# Editing an antibody Fv against a HicB-like antitoxin domain

The starting design was an antibody Fv set against a β-strand surface of a HicB-like antitoxin domain-containing protein from Companilactobacillus mishanensis, with VH reaching into the neighbouring loops. All structures and binding outcomes here are model predictions, not experimental results.

Target sequence: MKAVYPVTMIKCDRDYSPYYINIPDFDFSFHAENIVDAMETARQNICKRIMKLNREGKVIPKSNSIIPTTYQSDIITLIDIDTDKYLNLPEKKRFKVMF

Starting design: VH: QVQLQQSGPGLVKPSGTLSLTCAVSGASITDGFEWSWVRQSPGRGLEWIGGIGPSGRAYYSPSLKSRVTMSVDQPKNQFSLHLTSVTAADTAVYYCARLQLPEDYWGQGTLVTVSS VL: DIQLTQSPSSLSVSVGDRVTITCRASQAIRIFLAWYQQKPGKAPKLLLYAASKLASGVPSRFSGSGSGTDFTLTISSLQPEDFATYYCQHYLRLEFFGGGTKVEIK

Co-folded model of the target and the binder:
């Protein structure tokens, strides 16, 4: 399954993991050390949540390219995902991206 | 089904070190994005002590930073709190938690009393 | 740092009453405010996040509103299990908590 979802990021005043990431379509948020880690973590967790929803027979959020309303200082990007590519990644590689 | 189970002594002498451990089940410690310690006393209410992020780095409340350390034991799937040079003002119920909204998971709480 | 001021510090109320609790932030925090309920001897439990979104399993009599600096938690018709202490929390930075509001039986 291939899709895109918007992701918003706010740089917080924190000593570590200063980016606060929100994924509106999945009501999911986390902190990240940098933008690259934020994007990859978002991709992995979107795929994980899609597979969980599928196993539970629940509705999967449709692909969404609509940019959410946010502050001018926020970082906004669209994250592409491919659940087939996620399933082909070794468990160690997904873990290693987290440092 | 994430569960947090606390352990550690409930009585600490003044000037001593408060040490608590939180065992995580139902998830790997490395799957969470921030693991926290929070304490509660009648005079101060809920107070965030610090957290450990996905990188394994810890971040502490400015008011406690000089006396607090946190660590992760990945093989045991646990994280720990150490607070040095304790006084009666550190008497509180201590909670470990994962406060990664929209979900919250809390340990059962540990009353730690600082008394001679 | 951000300070959260709750009011009132305590309420004496009856079952069926409409309860309103406020939380004021010392700086604008957009909608990044959560509400927790805590009963004696128990850990806090998340009620609301993003100022107004109900956490899973929370009854619809709980509602939240506000953005920026002024936030409100409302219980439309208080139930016996709602006697507790309520805390607001800012969750973007340093996990700041308000001082709490104790809701007790009249």
């Amino acid at each position: 399954m291939k899709a895109v979802y918007p992701v918003t990021m706010i740089k917080c005043d924190r000593d570590y993991s200063p980016y606060y990431i929100n994924i509106p379509d999945f009501d999911f948020s986390f902190h990240a050390e940098n933008i690259v880690d934020a994007m990859e973590t978002a991709r992995q967790n979107i795929c994980k949540r899609i597979m969980k929803l599928n196993r539970e027979g629940k509705v999967i959020p449709k692909s969404n390219s609509i940019i959410p309303t946010t502050y001018q200082s926020d970082i906004i990007t669209l994250i592409d995902i491919d659940t087939d590519k996620y399933l082909n990644l070794p468990e160690k590689k997904r873990f290693k991206v987290m440092f | 089904q994430v569960q947090l189970q606390q352990s550690g002594p409930g009585l600490v002498k003044p000037s001593g070190t408060l040490s608590l451990t939180c065992a995580v089940s139902g998830a790997s410690i490395t799957d969470g994005f921030e693991w926290s310690w929070v304490r509660q006393s009648p005079g101060r209410g809920l107070e965030w002590i610090g957290g450990i992020g996905p990188s394994g780095r810890a971040y502490y409340s400015p008011s406690l930073k000089s006396r607090v350390t946190m660590s992760v034991d990945q093989p045991k799937n646990q994280f720990s709190l150490h607070l040095t040079s304790v006084t009666a003002a550190d008497t509180a119920v201590y909670y470990c938690a994962r406060l990664q909204l929209p979900e919250d998971y809390w340990g059962q709480g540990t009353l730690v009393t600082v008394s001679s | 740092d951000i300070q959260l001021t709750q009011s009132p510090s305590s309420l004496s109320v009856s079952v069926g009453d409409r309860v309103t609790i406020t939380c004021r932030a010392s700086q604008a925090i957009r909608i990044f405010l959560a509400w927790y309920q805590q009963k004696p001897g128990k850990a806090p439990k998340l009620l609301l996040y993003a100022a107004s979104k109900l956490a899973s399993g929370v009854p619809s009599r709980f509602s939240g509103s506000g953005s920026g600096t002024d936030f409100t938690l409302t219980i439309s018709s208080l139930q016996p299990e709602d006697f507790a202490t309520y805390y607001c929390q800012h969750y973007l930075r340093l996990e700041f908590f308000g001082g709490g509001t104790k809701v007790e039986i009249k």

Numbering runs sequentially along each chain. Binder residues are marked VH or VL, and unmarked residues belong to the target.

VL Phe32, VL Tyr91 and VL Leu92 gathered around the target's Tyr20, next to Ile10, while VH Phe33 rested on Phe28. Salt bridges joined VH Glu34 to Arg14, VH Arg57 to Glu33, VL Arg30 to Asp74 and VL Lys53 to Asp27.

## Trial 1: VL Tyr91Trp

VL Tyr91, in CDR-L3, lay against the target's Tyr20. Tryptophan here was predicted to impair binding severely. It still met Tyr20, but contacts with Phe28 and Asp27 were lost elsewhere, as was the backbone hydrogen bond between VL Leu92 and His31. The larger ring probably could not fit without disturbing its neighbours.

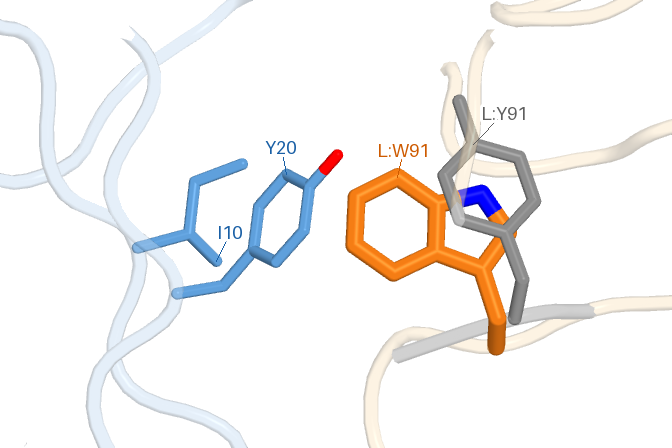
VL Tyr91Trp near Ile10 and Tyr20, with the old binder overlaid on the new pose, the old side chain gray, the new one orange and target residues blue. Here and below, any dashes link polar atoms that lie close in one sampled model; some don't hold up in repeat predictions, and the text doesn't count them.

## Trial 2: VH Gly51Pro/VL Phe32His

VH Gly51 grazed Tyr16, and VL Phe32 covered Ile10 and Tyr20. The variant came out as affinity-lowering in the prediction. Proline made no lasting contact, and histidine kept only Ile10. A smaller, more polar ring may suit this hydrophobic patch less well, though proline could also have strained CDR-H2.

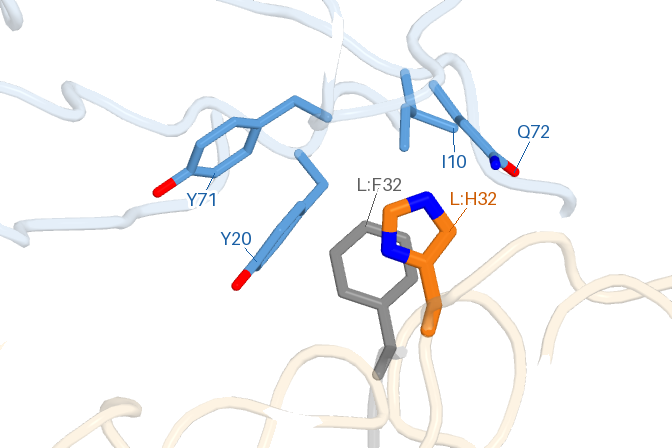
VL Phe32His with the target's Ile10, Tyr20, Tyr71 and Gln72.

## Trial 3: VL Arg30Ala

VL Arg30, in CDR-L1, leaned on Ile10 and paired with Asp74. With alanine in place, the binder was expected to bind worse. Both interactions vanished, the pose shifted and VH Tyr59 left Asp15. Arginine's reach and charge probably helped secure this edge.

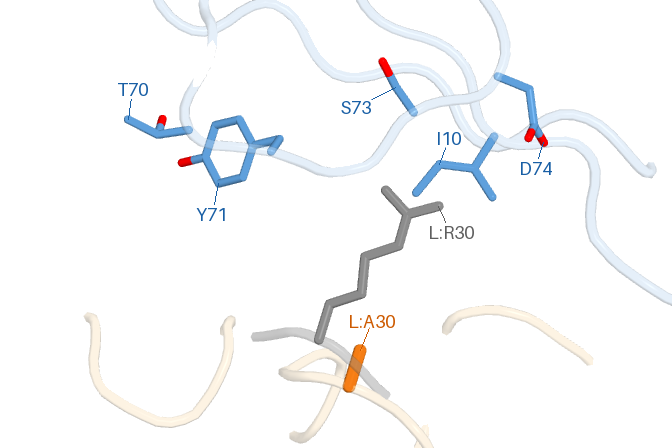
VL Arg30Ala with the target's Ile10, Tyr71 and Asp74.

## Trial 4: VH Thr30Ser/VH Leu101Asp

VH Thr30 brushed Phe95, and VH Leu101, in CDR-H3, brushed Ser29. The pair sharply impaired predicted binding. Aspartate hydrogen-bonded to Ser29, but serine made no stable contact, the pose moved and VH Tyr59 lost Asp15. Desolvating a carboxylate may have cost more than the bond returned, although neither edit was tested alone.

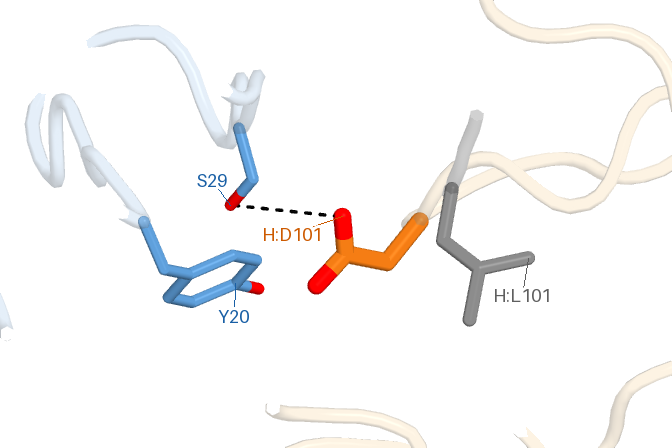
VH Leu101Asp with the target's Tyr20 and Ser29.

## Trial 5: VH Gly32Trp/VL Leu92Ala

VH Gly32 had no regular partner, whereas VL Leu92 touched Ile10, Cys12 and Tyr20 and made a backbone hydrogen bond with His31. This variant was modelled as affinity-lowering. Tryptophan reached Phe28, but alanine gave up Ile10 and Cys12, and neighbouring contacts with Asp13 and Asp15 disappeared. The new ring may not have compensated for the thinner VL packing.

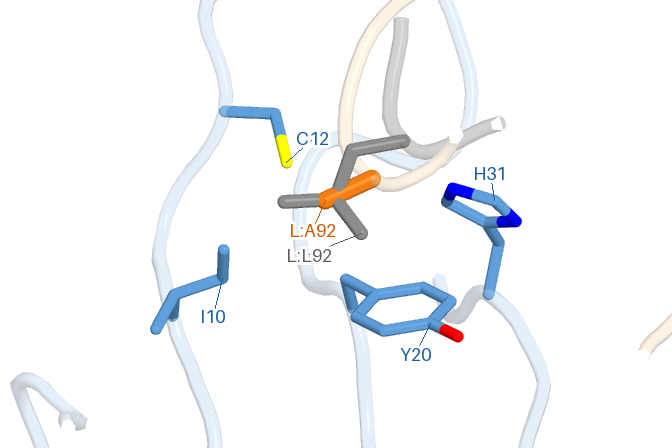
VL Leu92Ala with the target's Ile10, Cys12, Tyr20 and His31.

## Trial 6: VH Tyr59Phe/VL Phe32Met

VH Tyr59 sat against Asp15 and Tyr16, and VL Phe32 against Ile10 and Tyr20. With both replaced, the binder was predicted to bind less well. The new phenylalanine traded Asp15 for Arg14, and methionine held only Tyr20. A flexible chain may span this patch less well than a ring, but the VH edit could share responsibility.

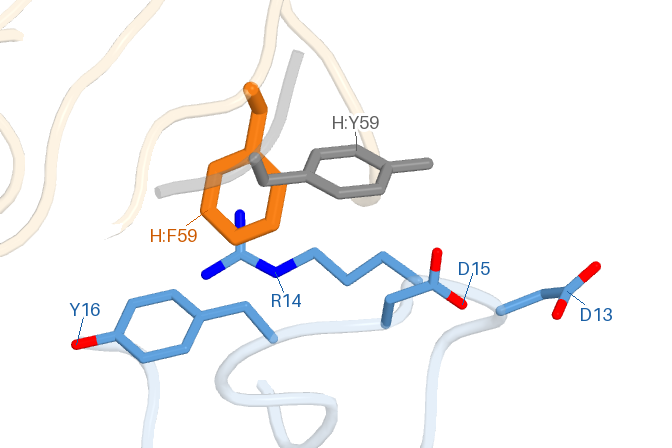
VH Tyr59Phe beside the target loop from Asp13 to Tyr16.

## Trial 7: VL Leu92Val

VL Leu92 nestled among Ile10, Cys12 and Tyr20. Shortening it to valine hardly moved predicted binding, and the starting design remained the running best. Valine lost Ile10 but kept Cys12, Tyr20 and the His31 hydrogen bond, so a smaller branched hydrophobe seemed sufficient.

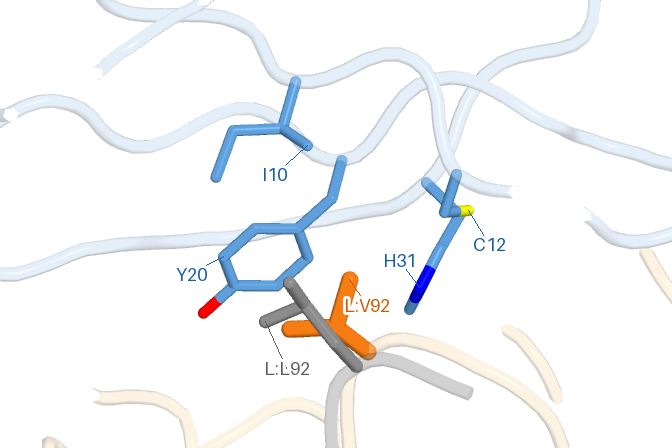
VL Leu92Val with the target's Ile10, Cys12, Tyr20 and His31.

## Trial 8: VH Glu34Leu

VH Glu34, in CDR-H1, formed a salt bridge with Arg14. The leucine variant was computed to be strongly affinity-lowering. Leucine settled against Tyr16 instead, and the bond between VL Leu92 and His31 broke. A hydrophobic side chain was probably a poor substitute for an acid so near the arginine.

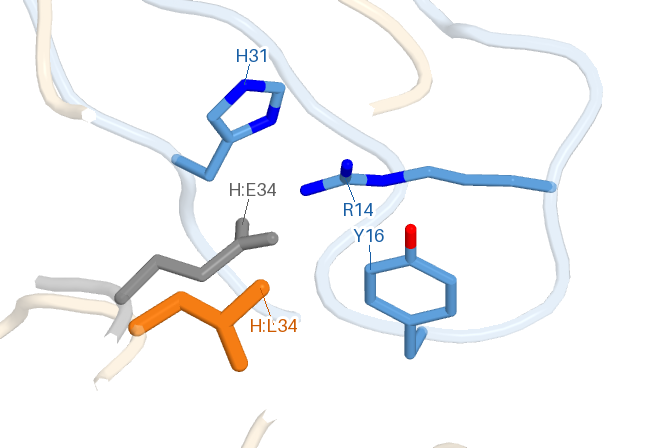
VH Glu34Leu with the target's Arg14, Tyr16 and His31.

## Trial 9: VH Glu34Val/VL Phe32Trp

These edits replaced Arg14's acidic partner and the ring over Ile10 and Tyr20. With them in place, the binder was expected to bind far worse. No reliable pose emerged, so contacts could not explain the result. It agreed with the previous loss of the glutamate, leaving tryptophan's share unknown.

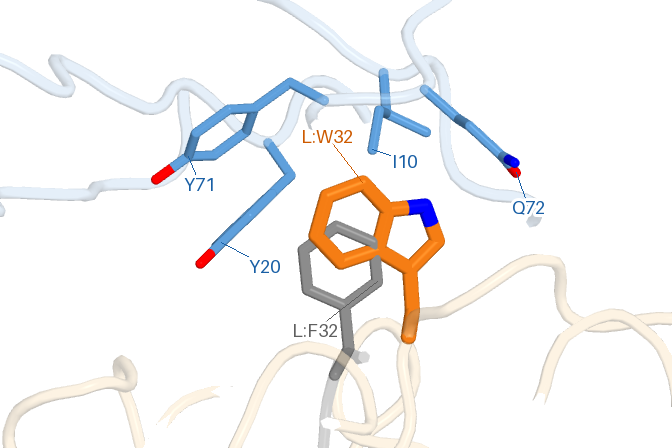
VL Phe32Trp with the target's Ile10, Tyr20, Tyr71 and Gln72.

## Trial 10: VH Phe33Lys/VH Arg57His

VH Phe33 rested on Phe28, while VH Arg57 lay along Tyr16 and paired with Glu33. The edits together weakened predicted binding. Lysine only skimmed Phe28, and histidine kept Tyr16 without the salt bridge. Losing either the aromatic packing or the charge pair could have been responsible.

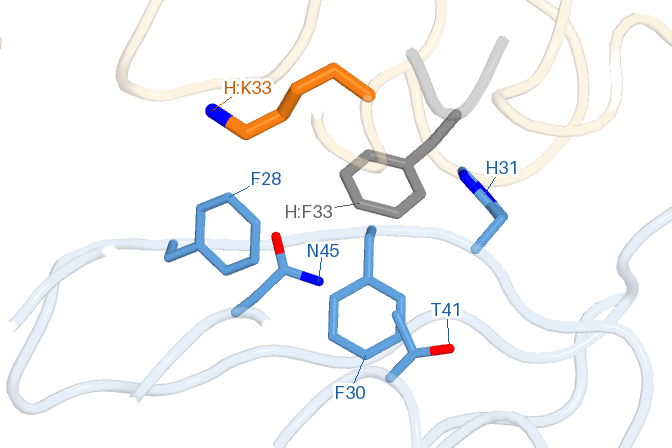
VH Phe33Lys with the target's Phe28, Phe30, Thr41 and Asn45.

## Trial 11: VH Gly53Phe/VH Leu101Ile

VH Gly53, in CDR-H2, only grazed Tyr16, as VH Leu101 did Ser29. This variant was predicted to be affinity-enhancing and became the running best.

Phenylalanine spread over His31, Ala32 and Glu33, while isoleucine formed a main-chain hydrogen bond with Ser29. The pose shifted, bringing VH Glu34 and VH Trp48 onto Tyr16 and moving VH Phe33 from Phe28 to Asn45. The Arg14 salt bridge and VH Pro102's contact with Asp27 were lost. Filling empty space and pairing with the strand, which β-branched isoleucine might favor, could both have helped.

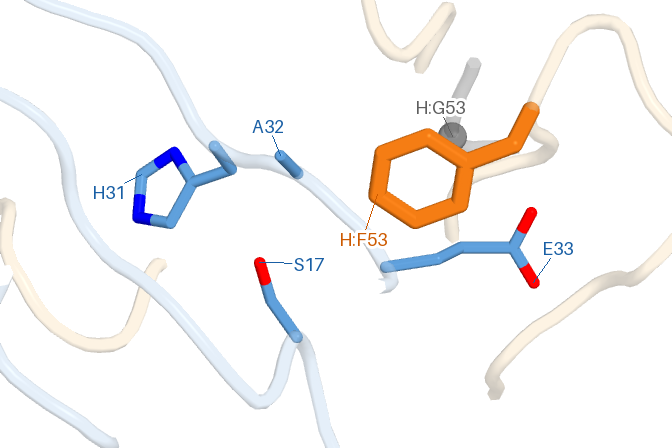
VH Gly53Phe with the target's His31, Ala32 and Glu33, the old binder overlaid on the new pose.

## Trial 12: VH Gln100Thr

In the running best, VH Gln100 touched Phe30 and hydrogen-bonded to the backbone of Ser29. With threonine in place, the binder was expected to bind better, and the edit was carried forward.

Threonine gave up that bond but contacted both Phe28 and Phe30. VH Phe33 left Asn45 to rejoin Phe28, VH Glu103 also reached Phe28, and VL Arg30 met Gln72, while VH Glu34 released Tyr16. The compact side chain probably let the loops close around the target's aromatic pair.

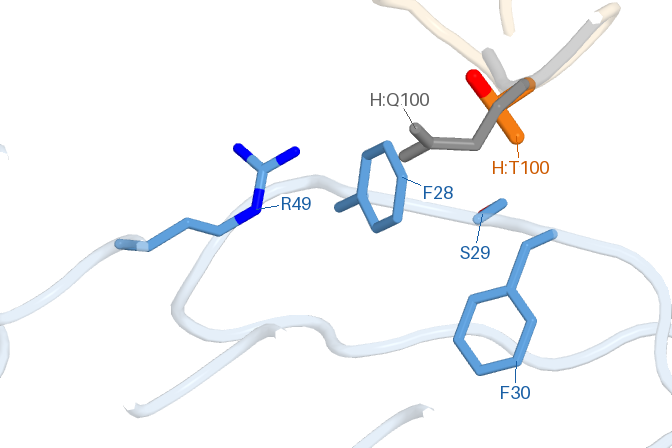
VH Gln100Thr with the target's Phe28, Ser29, Phe30 and Arg49.

## Trial 13: VH Ser28Asp/VH Asp31Gly

VH Ser28 had no persistent contact, and VH Asp31 paired with Lys48. The variant was modelled as affinity-preserving and was not kept. The new aspartate found no partner, and glycine just brushed Thr41 and Phe95. VH Phe33 regained Asn45 as VL Arg30 lost Gln72. The Lys48 salt bridge apparently contributed little.

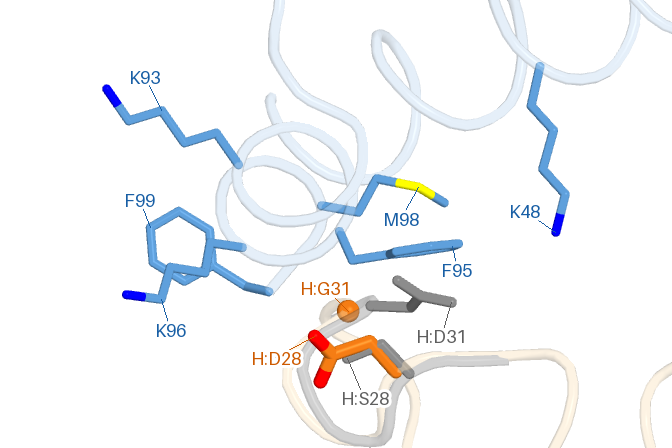
VH Ser28Asp/VH Asp31Gly with the target's Lys48, Lys93, Phe95 and Lys96.

## Trial 14: VH Tyr59Ser/VL Arg93Ser

VH Tyr59 now lay against Tyr16, Pro18 and Glu33, while VL Arg93 skimmed Cys12 and Asp13. The pair improved predicted binding and became the running best.

Both serines touched the target only lightly, near Arg14. However, VH Phe53 reached Pro18, VH Arg57 settled on Tyr16, and framework VH Lys65 paired with Asp15, although VH Asp31 lost its Lys48 bridge. Removing bulk, or a positive charge near Arg14, may have let this loop seat better. The edits' separate effects remained unknown.

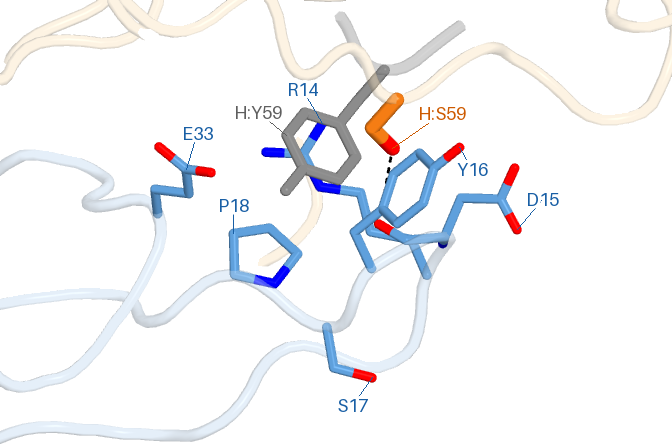
VH Tyr59Ser with the target's Arg14, Asp15, Tyr16, Pro18 and Glu33.

## Trial 15: VL Leu94His

VL Leu94 rested on His31. With histidine in place, the binder was expected to bind about equally well, so the running best stood. Histidine turned to Arg14, and VL Ser93 hydrogen-bonded to the Asp13 backbone, apparently an even exchange.

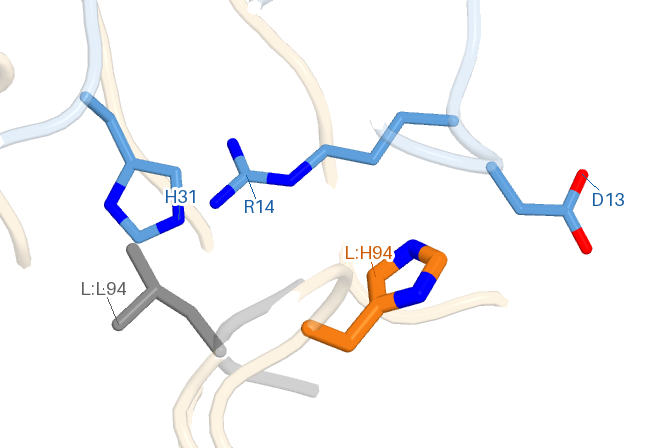
VL Leu94His with the target's Asp13, Arg14 and His31.

## Trial 16: VH Glu103Trp/VL Phe32Met

VH Glu103 lay on Phe28 and paired with Arg49, and VL Phe32 still covered Ile10 and Tyr20. The edits greatly impaired predicted binding. Tryptophan kept Phe28 without the salt bridge, and methionine again missed Ile10. VH Thr100 lost Phe30, and VH Phe53 slid from Pro18 to Ser17. Lost charge pairing, added bulk and poorer VL packing may all have contributed.

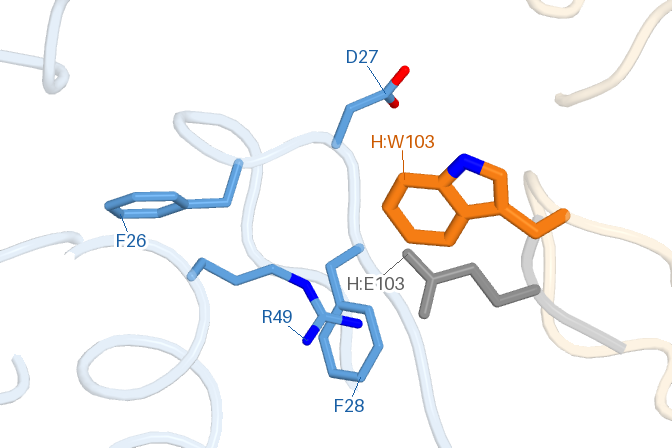
VH Glu103Trp with the target's Asp27, Phe28 and Arg49.

## Trial 17: VH Asp31Glu/VL Ser93Asp

VH Asp31 was only just in reach of Lys48, and VL Ser93 of Arg14 and His31. The variant was computed to be affinity-preserving and was not carried forward. Glutamate bridged to Lys48 and made a backbone hydrogen bond with Thr41, while aspartate bonded with Asp13 and Arg14. VL Ile31 gained Tyr71, and VL Leu94 swapped His31 for Arg14. The new polar bonds may simply have replaced bonds to water.

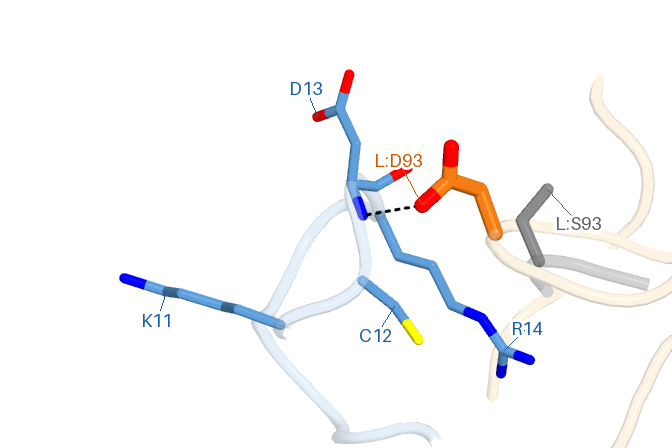
VL Ser93Asp beside the target's Lys11, Cys12, Asp13 and Arg14.

## Trial 18: VH Phe33Ala

VH Phe33 sat among Phe28, Phe30 and Thr41. With alanine in place, the binder was predicted to bind much worse. Only its Phe30 contact survived, VH Glu103 lost Phe28, and contacts around Arg14 rearranged. The ring probably anchored the hydrophobic cluster, consistent with the earlier lysine variant.

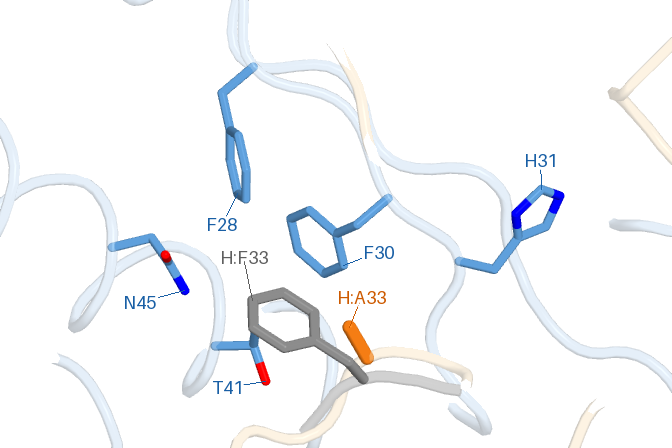
VH Phe33Ala with the target's Phe28, Phe30, His31, Thr41 and Asn45.

## The final design and what the target wants

The best design overall came from trial 14 and carried VH Gly53Phe/Tyr59Ser/Gln100Thr/Leu101Ile with VL Arg93Ser. It was predicted to bind far better than the start, with a confidently modelled interface.

Final design: VH: QVQLQQSGPGLVKPSGTLSLTCAVSGASITDGFEWSWVRQSPGRGLEWIGGIFPSGRASYSPSLKSRVTMSVDQPKNQFSLHLTSVTAADTAVYYCARLTIPEDYWGQGTLVTVSS VL: DIQLTQSPSSLSVSVGDRVTITCRASQAIRIFLAWYQQKPGKAPKLLLYAASKLASGVPSRFSGSGSGTDFTLTISSLQPEDFATYYCQHYLSLEFFGGGTKVEIK

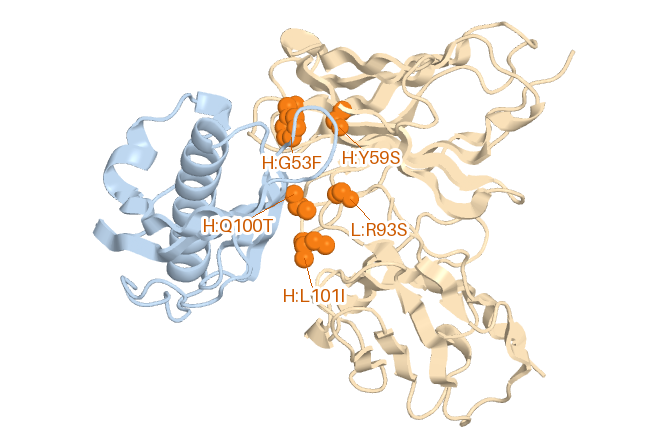
The whole final complex, with the target pale blue, the binder pale orange and side chains that differ from the start as orange spheres.

The predictions favored covering two hydrophobic patches. The target's Phe28 and Phe30 suited an aromatic ring at VH 33 and compact threonine at VH 100. Around Ile10 and Tyr20, they favored tyrosine at VL 91, a branched hydrophobe at VL 92 and probably phenylalanine at VL 32, which was never changed alone. Phenylalanine at VH 53, over His31 to Glu33, and isoleucine at VH 101, against Ser29, were favored as a pair, as were serines at VH 59 and VL 93.

Among charged residues, the evidence was clearest for keeping VH Glu34, again paired with Arg14 in the final model, and VL Arg30, now bonded to the Gln72 backbone. VH Arg57 opposite Glu33 and VH Glu103 opposite Arg49 had support only from double edits. The bridges from VH Lys65 to Asp15 and VL Lys53 to Asp27 went untested.

The predictions argued against enlarging VL 91, stripping VH 33 or VL 30 to alanine, making VH 34 hydrophobic and, less certainly, putting an acid at VH 101. Extra polar contacts from VH 31 and VL 93 brought no clear predicted gain.